# Side-chain swaps in an antibody against a DUF2283 protein

A tyrosine lies on a strand of our target with acidic side chains close by, offering both a ring to lean on and charges to pair with. The target is a DUF2283 domain-containing protein from Actinomycetes, possibly just one domain of it, and the binder is an antibody Fv. Every structure and binding outcome here is a computer prediction, not a measurement.

Target sequence: MTPIRVRYDADADAAYFCFADVIHPGEAVLTVPVGGVSIDGIVNLDVDAQGRLLGLEVLNARRLLRPEILPSE

Starting Fv: VH: QVQLVQSGAEVRKPGASVTVSCKTSGYNIAIYDYVWVRQAPGQGLEWMGVIKPTFGRQYFAQKFKGRVTLTRDTSTSTVFMELSSLRSDDTAIYYCARISYVQDGDDPSYVFEFWGQGTLVTVSS VL: DIVMTQSPLSLPVTPGEAASISCRSSQSLSFLFVPNFLDWYLQKPGQSPQLLIYLGSYRFTGVPHRFSGSGSGTEFTLKISRVEAEDVGVYYCMQSHHYYTFGQGTKVEIK

Predicted structure:
Amino acid sequence: MTPIRVRYDADADAAYFCFADVIHPGEAVLTVPVGGVSIDGIVNLDVDAQGRLLGLEVLNARRLLRPEILPSE
Amino acid sequence: QVQLVQSGAEVRKPGASVTVSCKTSGYNIAIYDYVWVRQAPGQGLEWMGVIKPTFGRQYFAQKFKGRVTLTRDTSTSTVFMELSSLRSDDTAIYYCARISYVQDGDDPSYVFEFWGQGTLVTVSS
Amino acid sequence: DIVMTQSPLSLPVTPGEAASISCRSSQSLSFLFVPNFLDWYLQKPGQSPQLLIYLGSYRFTGVPHRFSGSGSGTEFTLKISRVEAEDVGVYYCMQSHHYYTFGQGTKVEIK
């Protein structure tokens, strides 16, 4: 089983969806923006040197994501 | 208007460390990527590293890995670059730049849109 | 790491003439359906760099139409259709496919 970890940075209002158990510093070599005229925020794809998706970053996360997706403490 | 204002010139001896600051205003710096680029006298531009929005993730050119630390302070809208174990060939102008999202039609991109004025760091015996 | 190679490294031009600068990468700068991850910057004397072209061919806001970018894969060209005095400076290509790497720069100057 591979549950997707979601991390939230309140300073940036950014959520990060991890597609790997561990993302080591420096593994993400390419960030590809996913722009759209209908969303009020930015979605970025982090990609490793082999072209595989490592994670997905959502900026303006409280606007773009349903509240139950964001980690609670 | 976006402006990046860097700290003043620095002189250091080999083996020391230096920190260059890059201050901006009018927005939350945590939502942007910031890069550091240096230029040795009479030489070209050399990318050193980037600090990204989520958790201040940092990535570095292999040449600088282990010697460069990038940080940010959202309360003062300032990004910092620390270079340690200085050598004489680290003498250069150090630039900060903010990466901006741009889109023409359906093709988005990230570009180095706003640059600081540069900070001369001189490493001499 | 991706190596970026520019030619020529020095380009003296007469005002009103065209100029052409080439840039070659050690590996392809495309990823899936996304356009080439190649930008062009100009550093005028005594100034910080400024963006001219992104994704190989898109002119950045405010950049004069005499600047055009072309190419794909590993070979890219910046053209200035009619060089003006304010175009003097050093032109850099930069790849953003695997972190960032600048070319060596091409110094354009009036002869």

HC and LC mark the binder's heavy and light chains, numbered sequentially along each chain; residues without a prefix are the target's. Our tyrosine is Tyr16, which faces CDR-H2 along with Asp9 and Glu57. CDR-H3 lies over Pro33, and the light chain meets Val29, Leu30 and Val32. Each mutant is compared with the parent, the best design so far.

## HC Q103L

I wonder, does HC Q103L hold the target more firmly than the parent does? No, the predicted hold is about the same. HC Gln103, in CDR-H3, only grazes Gly36, and leucine finds no lasting contact. A greasy side chain gains little without a surface to bury, and the parent stays.

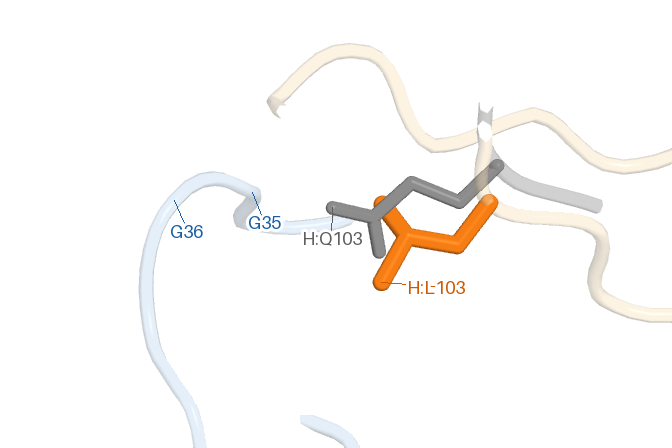
HC Q103L near Gly35 and Gly36, with the old side chain gray, the new one orange and target residues blue. Each close-up shows one of several predicted models, with close polar atoms joined by dashes; the text follows the consensus of the predictions, so the two can differ.

## LC S96K

Does LC S96K reduce affinity? No, computed affinity hardly moves. Serine and lysine alike merely brush Leu30 from CDR-L3, and the added charge finds no partner on the target. We keep serine.

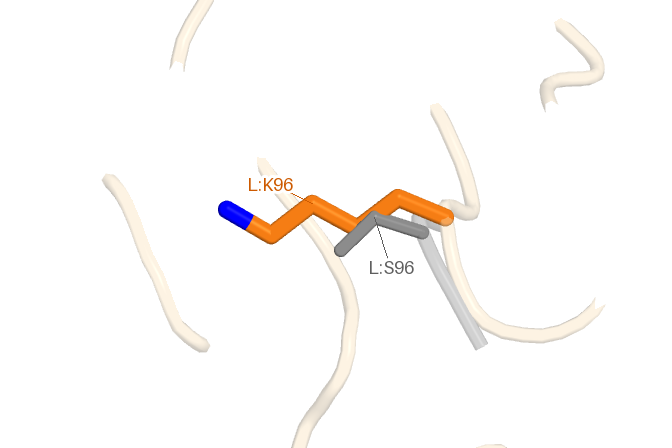
LC S96K, with no target residue near enough to draw.

## HC R57W

How would HC R57W change the interaction? It is predicted to strengthen it, and this mutant becomes the parent.

HC Arg57, in CDR-H2, rests on Tyr16 and forms salt bridges with Asp46 and Glu57. Tryptophan keeps only the Tyr16 contact. Around it, HC Phe55 gains Tyr16, HC Tyr59 gains Pro25 and LC Phe33 gains Val32, while HC Ala30 leaves Ala12 and the hydrogen bonds from HC Asn28 to Asp11 and HC Lys52 to Thr31 disappear. Aromatic packing around Tyr16 may be worth more than ion pairs, which must compete with water.

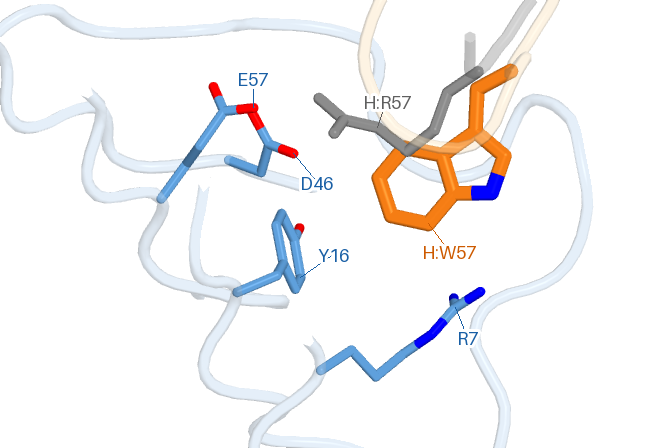
HC R57W beside Arg7, Tyr16, Asp46 and Glu57.

## HC F55T

Would you expect HC F55T to tighten the grip? No, the modelled grip is far weaker, so phenylalanine stays. HC Phe55 spreads across Arg7, Tyr8, Asp9 and Tyr16, and its backbone hydrogen-bonds to Asp9. Threonine keeps none of this, and HC Trp57 loses Tyr16 too. HC Asn28 regains its bond to the Asp11 backbone, evidently a poor exchange for a ring that seems to seat the whole loop.

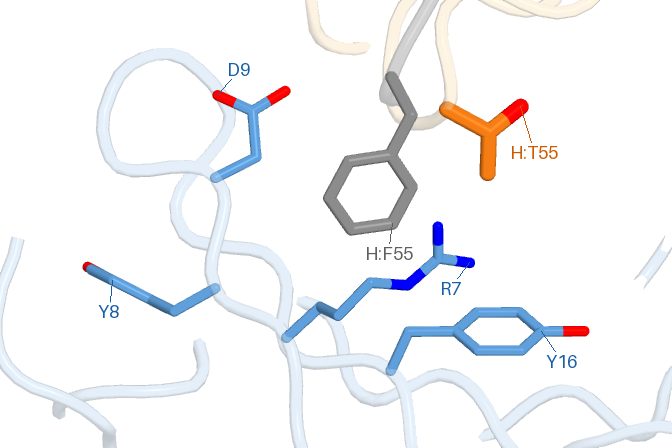
HC F55T beside Arg7, Tyr8, Asp9 and Tyr16.

## HC Y101F

Does HC Y101F cost affinity? No, the prediction is essentially level, and the parent stands. Either ring packs from CDR-H3 against Pro33 and Ile42, so the hydroxyl looks dispensable on this nonpolar patch. Elsewhere HC Ala30 picks up Asp11, while HC Tyr59 releases Pro25 and LC Phe37 releases Val32.

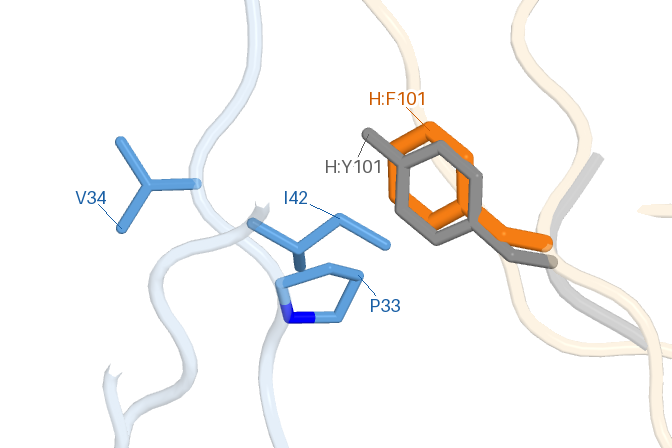
HC Y101F beside Pro33, Val34 and Ile42.

## LC F37G

What would LC F37G do to the interaction? It would weaken it greatly, by the prediction, and is dropped. LC Phe37, in CDR-L1, covers Leu30 and Val32; glycine has no side chain to do so. LC Val34 moves onto Val32, but LC Phe31 slips off it, and HC Tyr59 loses Pro25. Removing the ring probably uncovers a hydrophobic patch and loosens the loop.

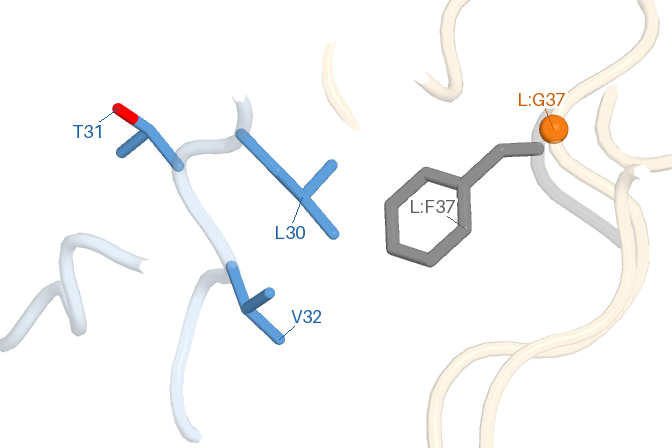
LC F37G beside Leu30, Thr31 and Val32.

## HC T54M

I am curious whether HC T54M binds more firmly. It is predicted to bind just about as firmly, so threonine remains. HC Thr54, in CDR-H2, hydrogen-bonds to Glu57, whereas methionine lies across Asp9, Ala14, Tyr16 and Glu57. Its broader packing may only offset the lost bond and the lost packing of HC Phe55 on Asp9 and HC Tyr101 on Pro33.

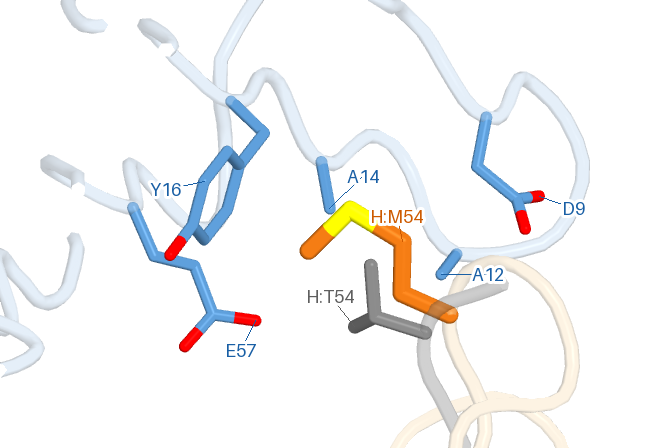
HC T54M beside Asp9, Ala12, Ala14, Tyr16 and Glu57.

## LC H98R

Does LC H98R lower affinity? No, expected affinity is much the same, and the swap is not kept. Histidine and arginine both pack on Val29 from CDR-L3, though HC Tyr101 loses Pro33 in the mutant. A valine offers nothing to the new charge.

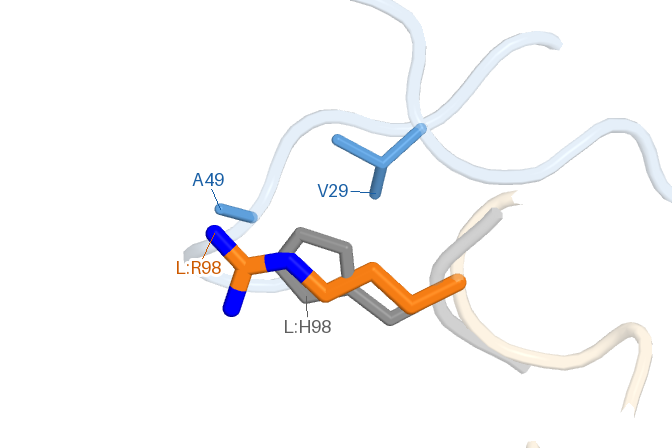
LC H98R beside Val29 and Ala49.

## HC Y110F

How would HC Y110F alter binding? It is computed to weaken it, so we keep tyrosine. HC Tyr110, in CDR-H3, packs on Pro33 and Asn44 and hydrogen-bonds to Asn44. Phenylalanine preserves the packing but lacks the hydroxyl for that bond. HC Tyr59 also loses Pro25 and LC Phe37 loses Val32, but HC Y101F tolerates those same losses, which points to the hydroxyl.

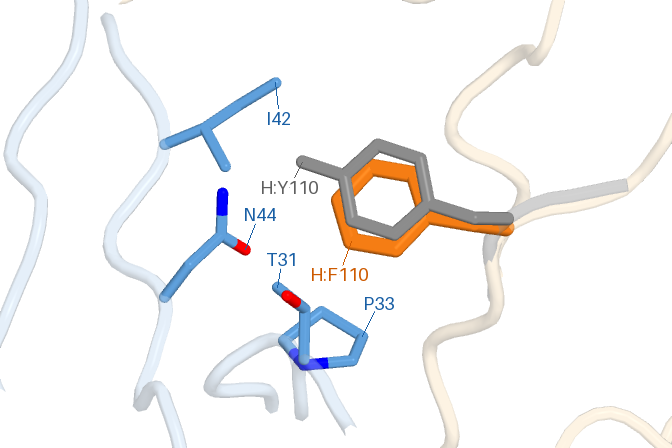
HC Y110F beside Thr31, Pro33, Ile42 and Asn44.

## HC Y59D

Do you think HC Y59D gives a firmer hold? No, the modelled hold is roughly unchanged, and the parent stays. HC Tyr59, in CDR-H2, leans on Pro25 and Gly26; aspartate instead hydrogen-bonds to the Gly26 backbone, while HC Tyr101 loses Pro33. This target loop seems to accept either packing or a polar contact.

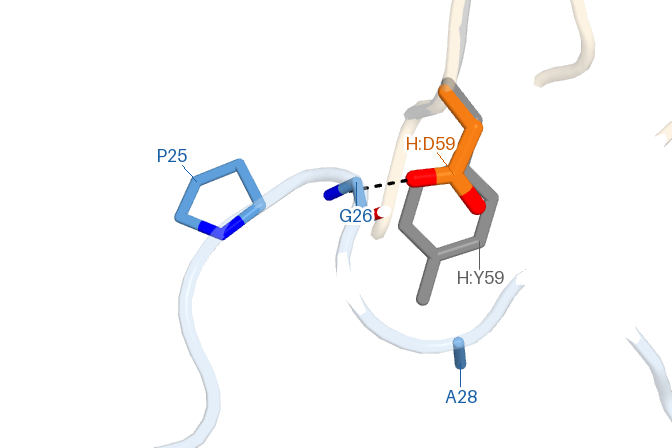
HC Y59D beside Pro25, Gly26 and Ala28.

## HC Y110W

Does HC Y110W reduce affinity? Yes, predicted affinity falls, and tyrosine stays. Tryptophan retains the packing on Pro33 and Asn44, hydrogen-bonds to Asn44 and also reaches Ile42, while HC Tyr59 gains Ala28. These contacts do not explain the fall. Taken with HC Y110F, it suggests that the position wants both tyrosine's size and its placement of a polar group.

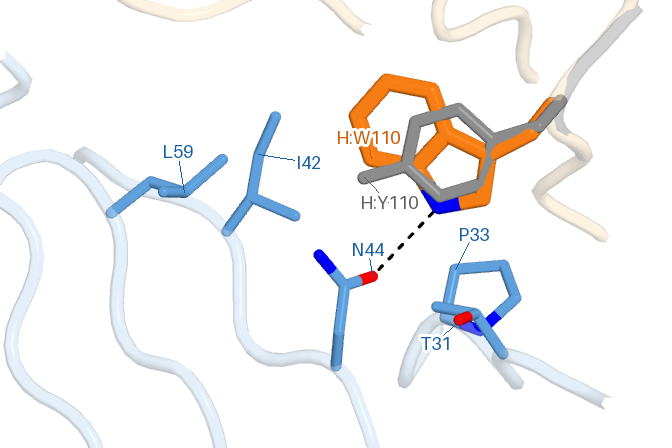
HC Y110W beside Thr31, Pro33, Ile42, Asn44 and Leu59.

## LC F31G

What happens to the interaction with LC F31G? It is predicted to become far weaker, and the swap is discarded. LC Phe31, in CDR-L1, nestles among Leu30, Val32, Val47 and Gly51. With glycine there is no reliable placement of the binder, so we cannot read new contacts. The ring is probably a hydrophobic anchor for the light chain.

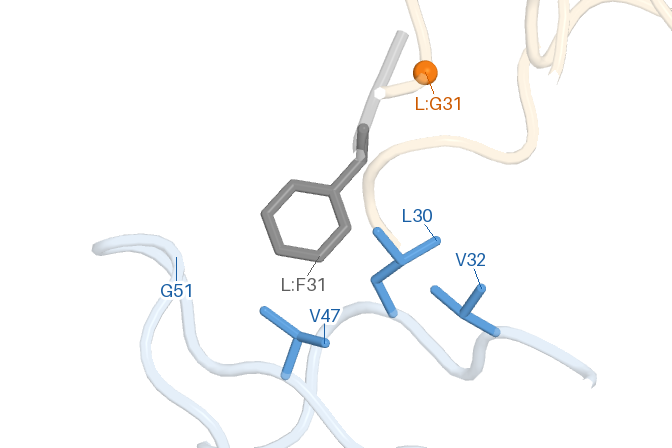
LC F31G beside Leu30, Val32, Val47 and Gly51.

## HC P53R

I wonder whether HC P53R holds the target more firmly. Yes, far more firmly in the prediction, and it becomes the parent.

HC Pro53, in CDR-H2, only skims Asp9 in the outgoing parent. Arginine stretches to pack on Ala12 and Leu59, while HC Ala30 gains Asp11 and HC Tyr59 gains Ala28. No salt bridge appears for it here, so the benefit may come from its long aliphatic stem, from a backbone freed of proline, or from general attraction to an acidic neighborhood.

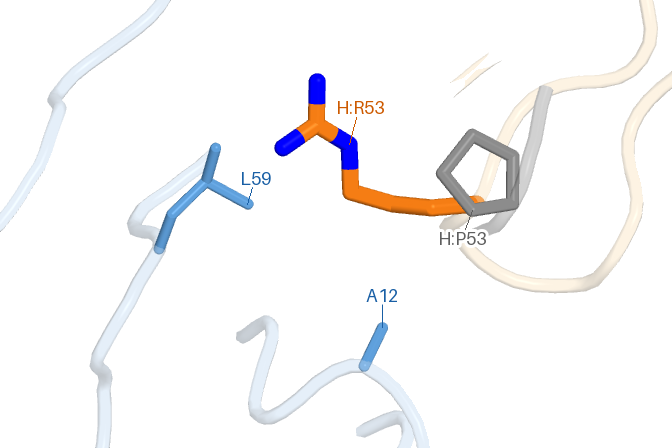
HC P53R beside Ala12 and Leu59.

## HC Q103E

Does HC Q103E cost affinity? No, the computed value is about level, and glutamine stays. Its faint touch on Gly36 gives way to no lasting contact with glutamate. Like leucine earlier, the acid seems to have nothing to engage.

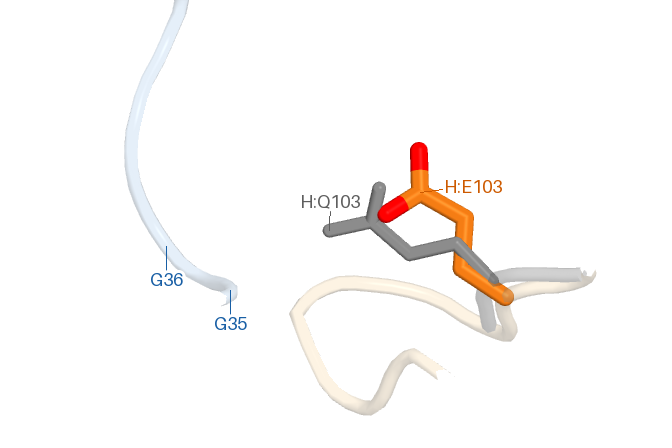
HC Q103E near Gly35 and Gly36.

## HC I29F + T54V

How would HC I29F + T54V change the interaction? The pair is predicted to strengthen it, and both swaps pass into the new parent.

Neither isoleucine nor phenylalanine at HC 29, in CDR-H1, makes steady contact with the target. HC Thr54 packs on Ala14 and hydrogen-bonds to Glu57; valine, similar in shape but without the hydroxyl, packs on Asp9 instead. HC Arg53 now forms a salt bridge with Glu57 and HC Tyr110 gains Thr31, while HC Tyr59 leaves Ala28 and LC Phe33 and LC Phe37 leave Val32. Valine may free Glu57 for the arginine, or phenylalanine may adjust the loops from within. Neither swap is tested alone, so we cannot assign the credit.

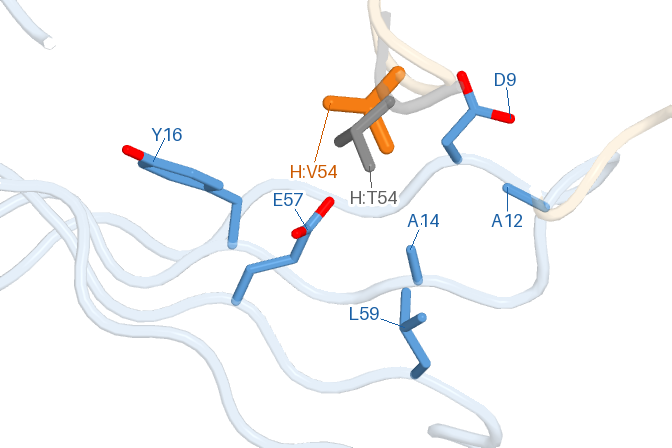
HC T54V beside Asp9, Ala12, Ala14, Tyr16, Glu57 and Leu59.

## LC H98R in the new parent

Would LC H98R give a firmer hold in this setting? No, the expected hold is again about equal, and histidine stays. Arginine takes over the packing on Val29, and LC Phe33 regains Val32 to no clear benefit. Either side chain seems able to cover this valine.

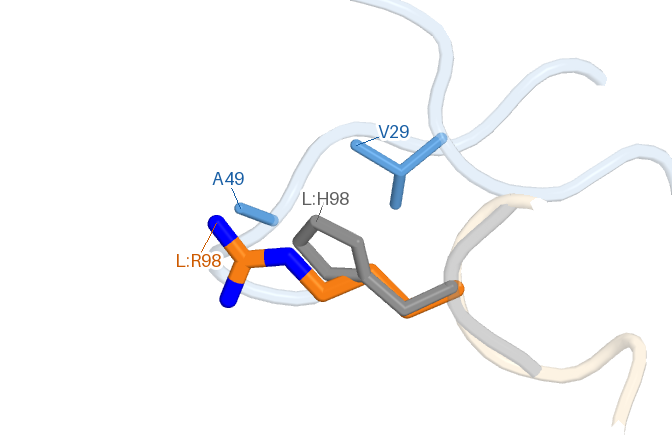
LC H98R beside Val29 and Ala49.

## HC V54Y

Does HC V54Y reduce affinity? Yes, modelled affinity drops, so valine stays. HC Val54 packs only on Asp9, whereas tyrosine spans Asp9, Ala14, Tyr16 and Glu57 and hydrogen-bonds to Glu57. LC Phe33 also regains Val32. But HC Phe55 loses its backbone bond to Asp9, and HC Tyr101 loses Pro33. A rigid ring may displace the neighboring anchor in a way that threonine, valine and flexible methionine avoid.

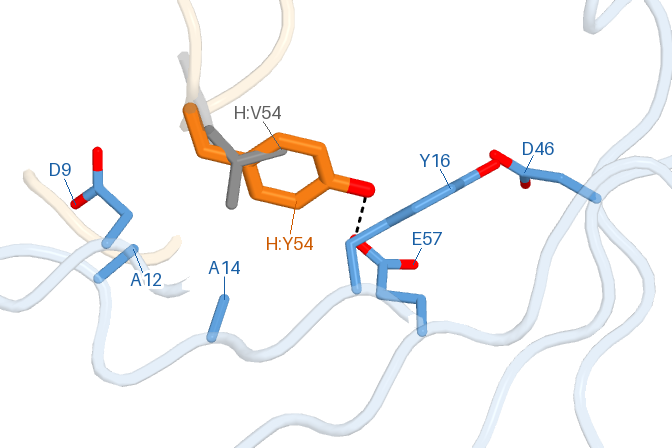
HC V54Y beside Asp9, Ala14, Tyr16 and Glu57.

## HC Q103E in the new parent

How would HC Q103E affect the interaction now? By the prediction, it likely would not change it, and the parent stands. Neither glutamine nor glutamate keeps contact with the target, so this part of CDR-H3 probably faces solvent.

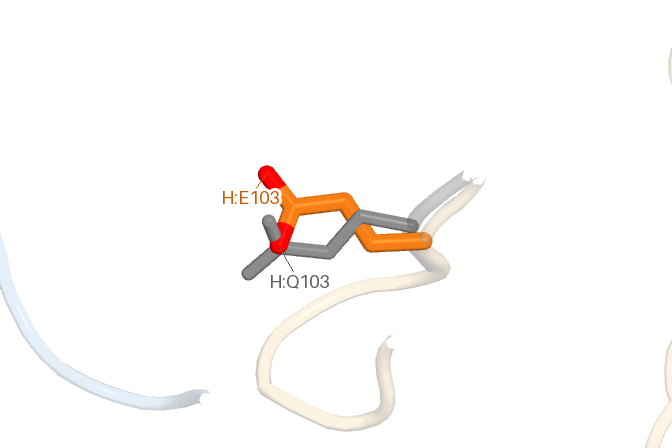
HC Q103E, with no target residue near enough to draw.

## What does this target want?

The best design carries HC I29F + P53R + T54V + R57W and the original light chain. It is predicted to bind far better than the starting Fv, with a confidently modelled interface.

Final Fv: VH: QVQLVQSGAEVRKPGASVTVSCKTSGYNFAIYDYVWVRQAPGQGLEWMGVIKRVFGWQYFAQKFKGRVTLTRDTSTSTVFMELSSLRSDDTAIYYCARISYVQDGDDPSYVFEFWGQGTLVTVSS VL: DIVMTQSPLSLPVTPGEAASISCRSSQSLSFLFVPNFLDWYLQKPGQSPQLLIYLGSYRFTGVPHRFSGSGSGTEFTLKISRVEAEDVGVYYCMQSHHYYTFGQGTKVEIK

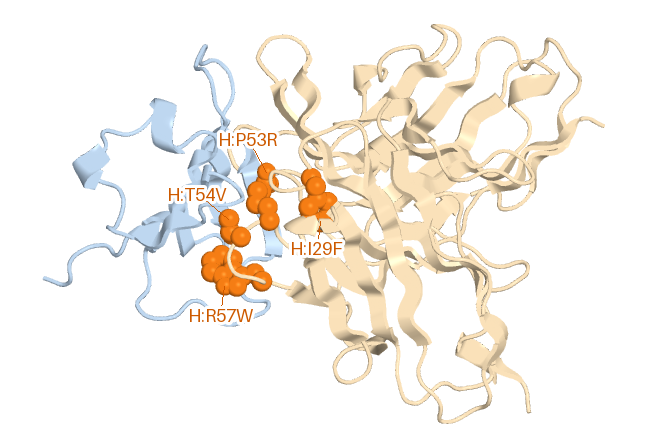
The whole final complex, with the target pale blue, the binder pale orange and the side chains that differ from the start as orange spheres.

The predictions favor aromatic anchors on both chains: HC Phe55 across Arg7 to Asp9 and Tyr16, with HC Trp57 beside it, and LC Phe31 and LC Phe37 on the hydrophobic patch around Leu30. They favor arginine at HC 53, reaching Ala12, Leu59 and Glu57, and a compact neighbor at HC 54, where valine is supported only together with HC Phe29. Over Pro33, HC 110 does best as tyrosine bonded to Asn44, while HC 101 takes tyrosine or phenylalanine.

HC 59, HC 103, LC 96 and LC 98 tolerate the swaps tried but gain nothing from them. The predictions argue against shrinking the phenylalanine anchors, removing the hydroxyl or enlarging the ring at HC 110, and putting tyrosine at HC 54, however many new contacts a larger side chain appears to make.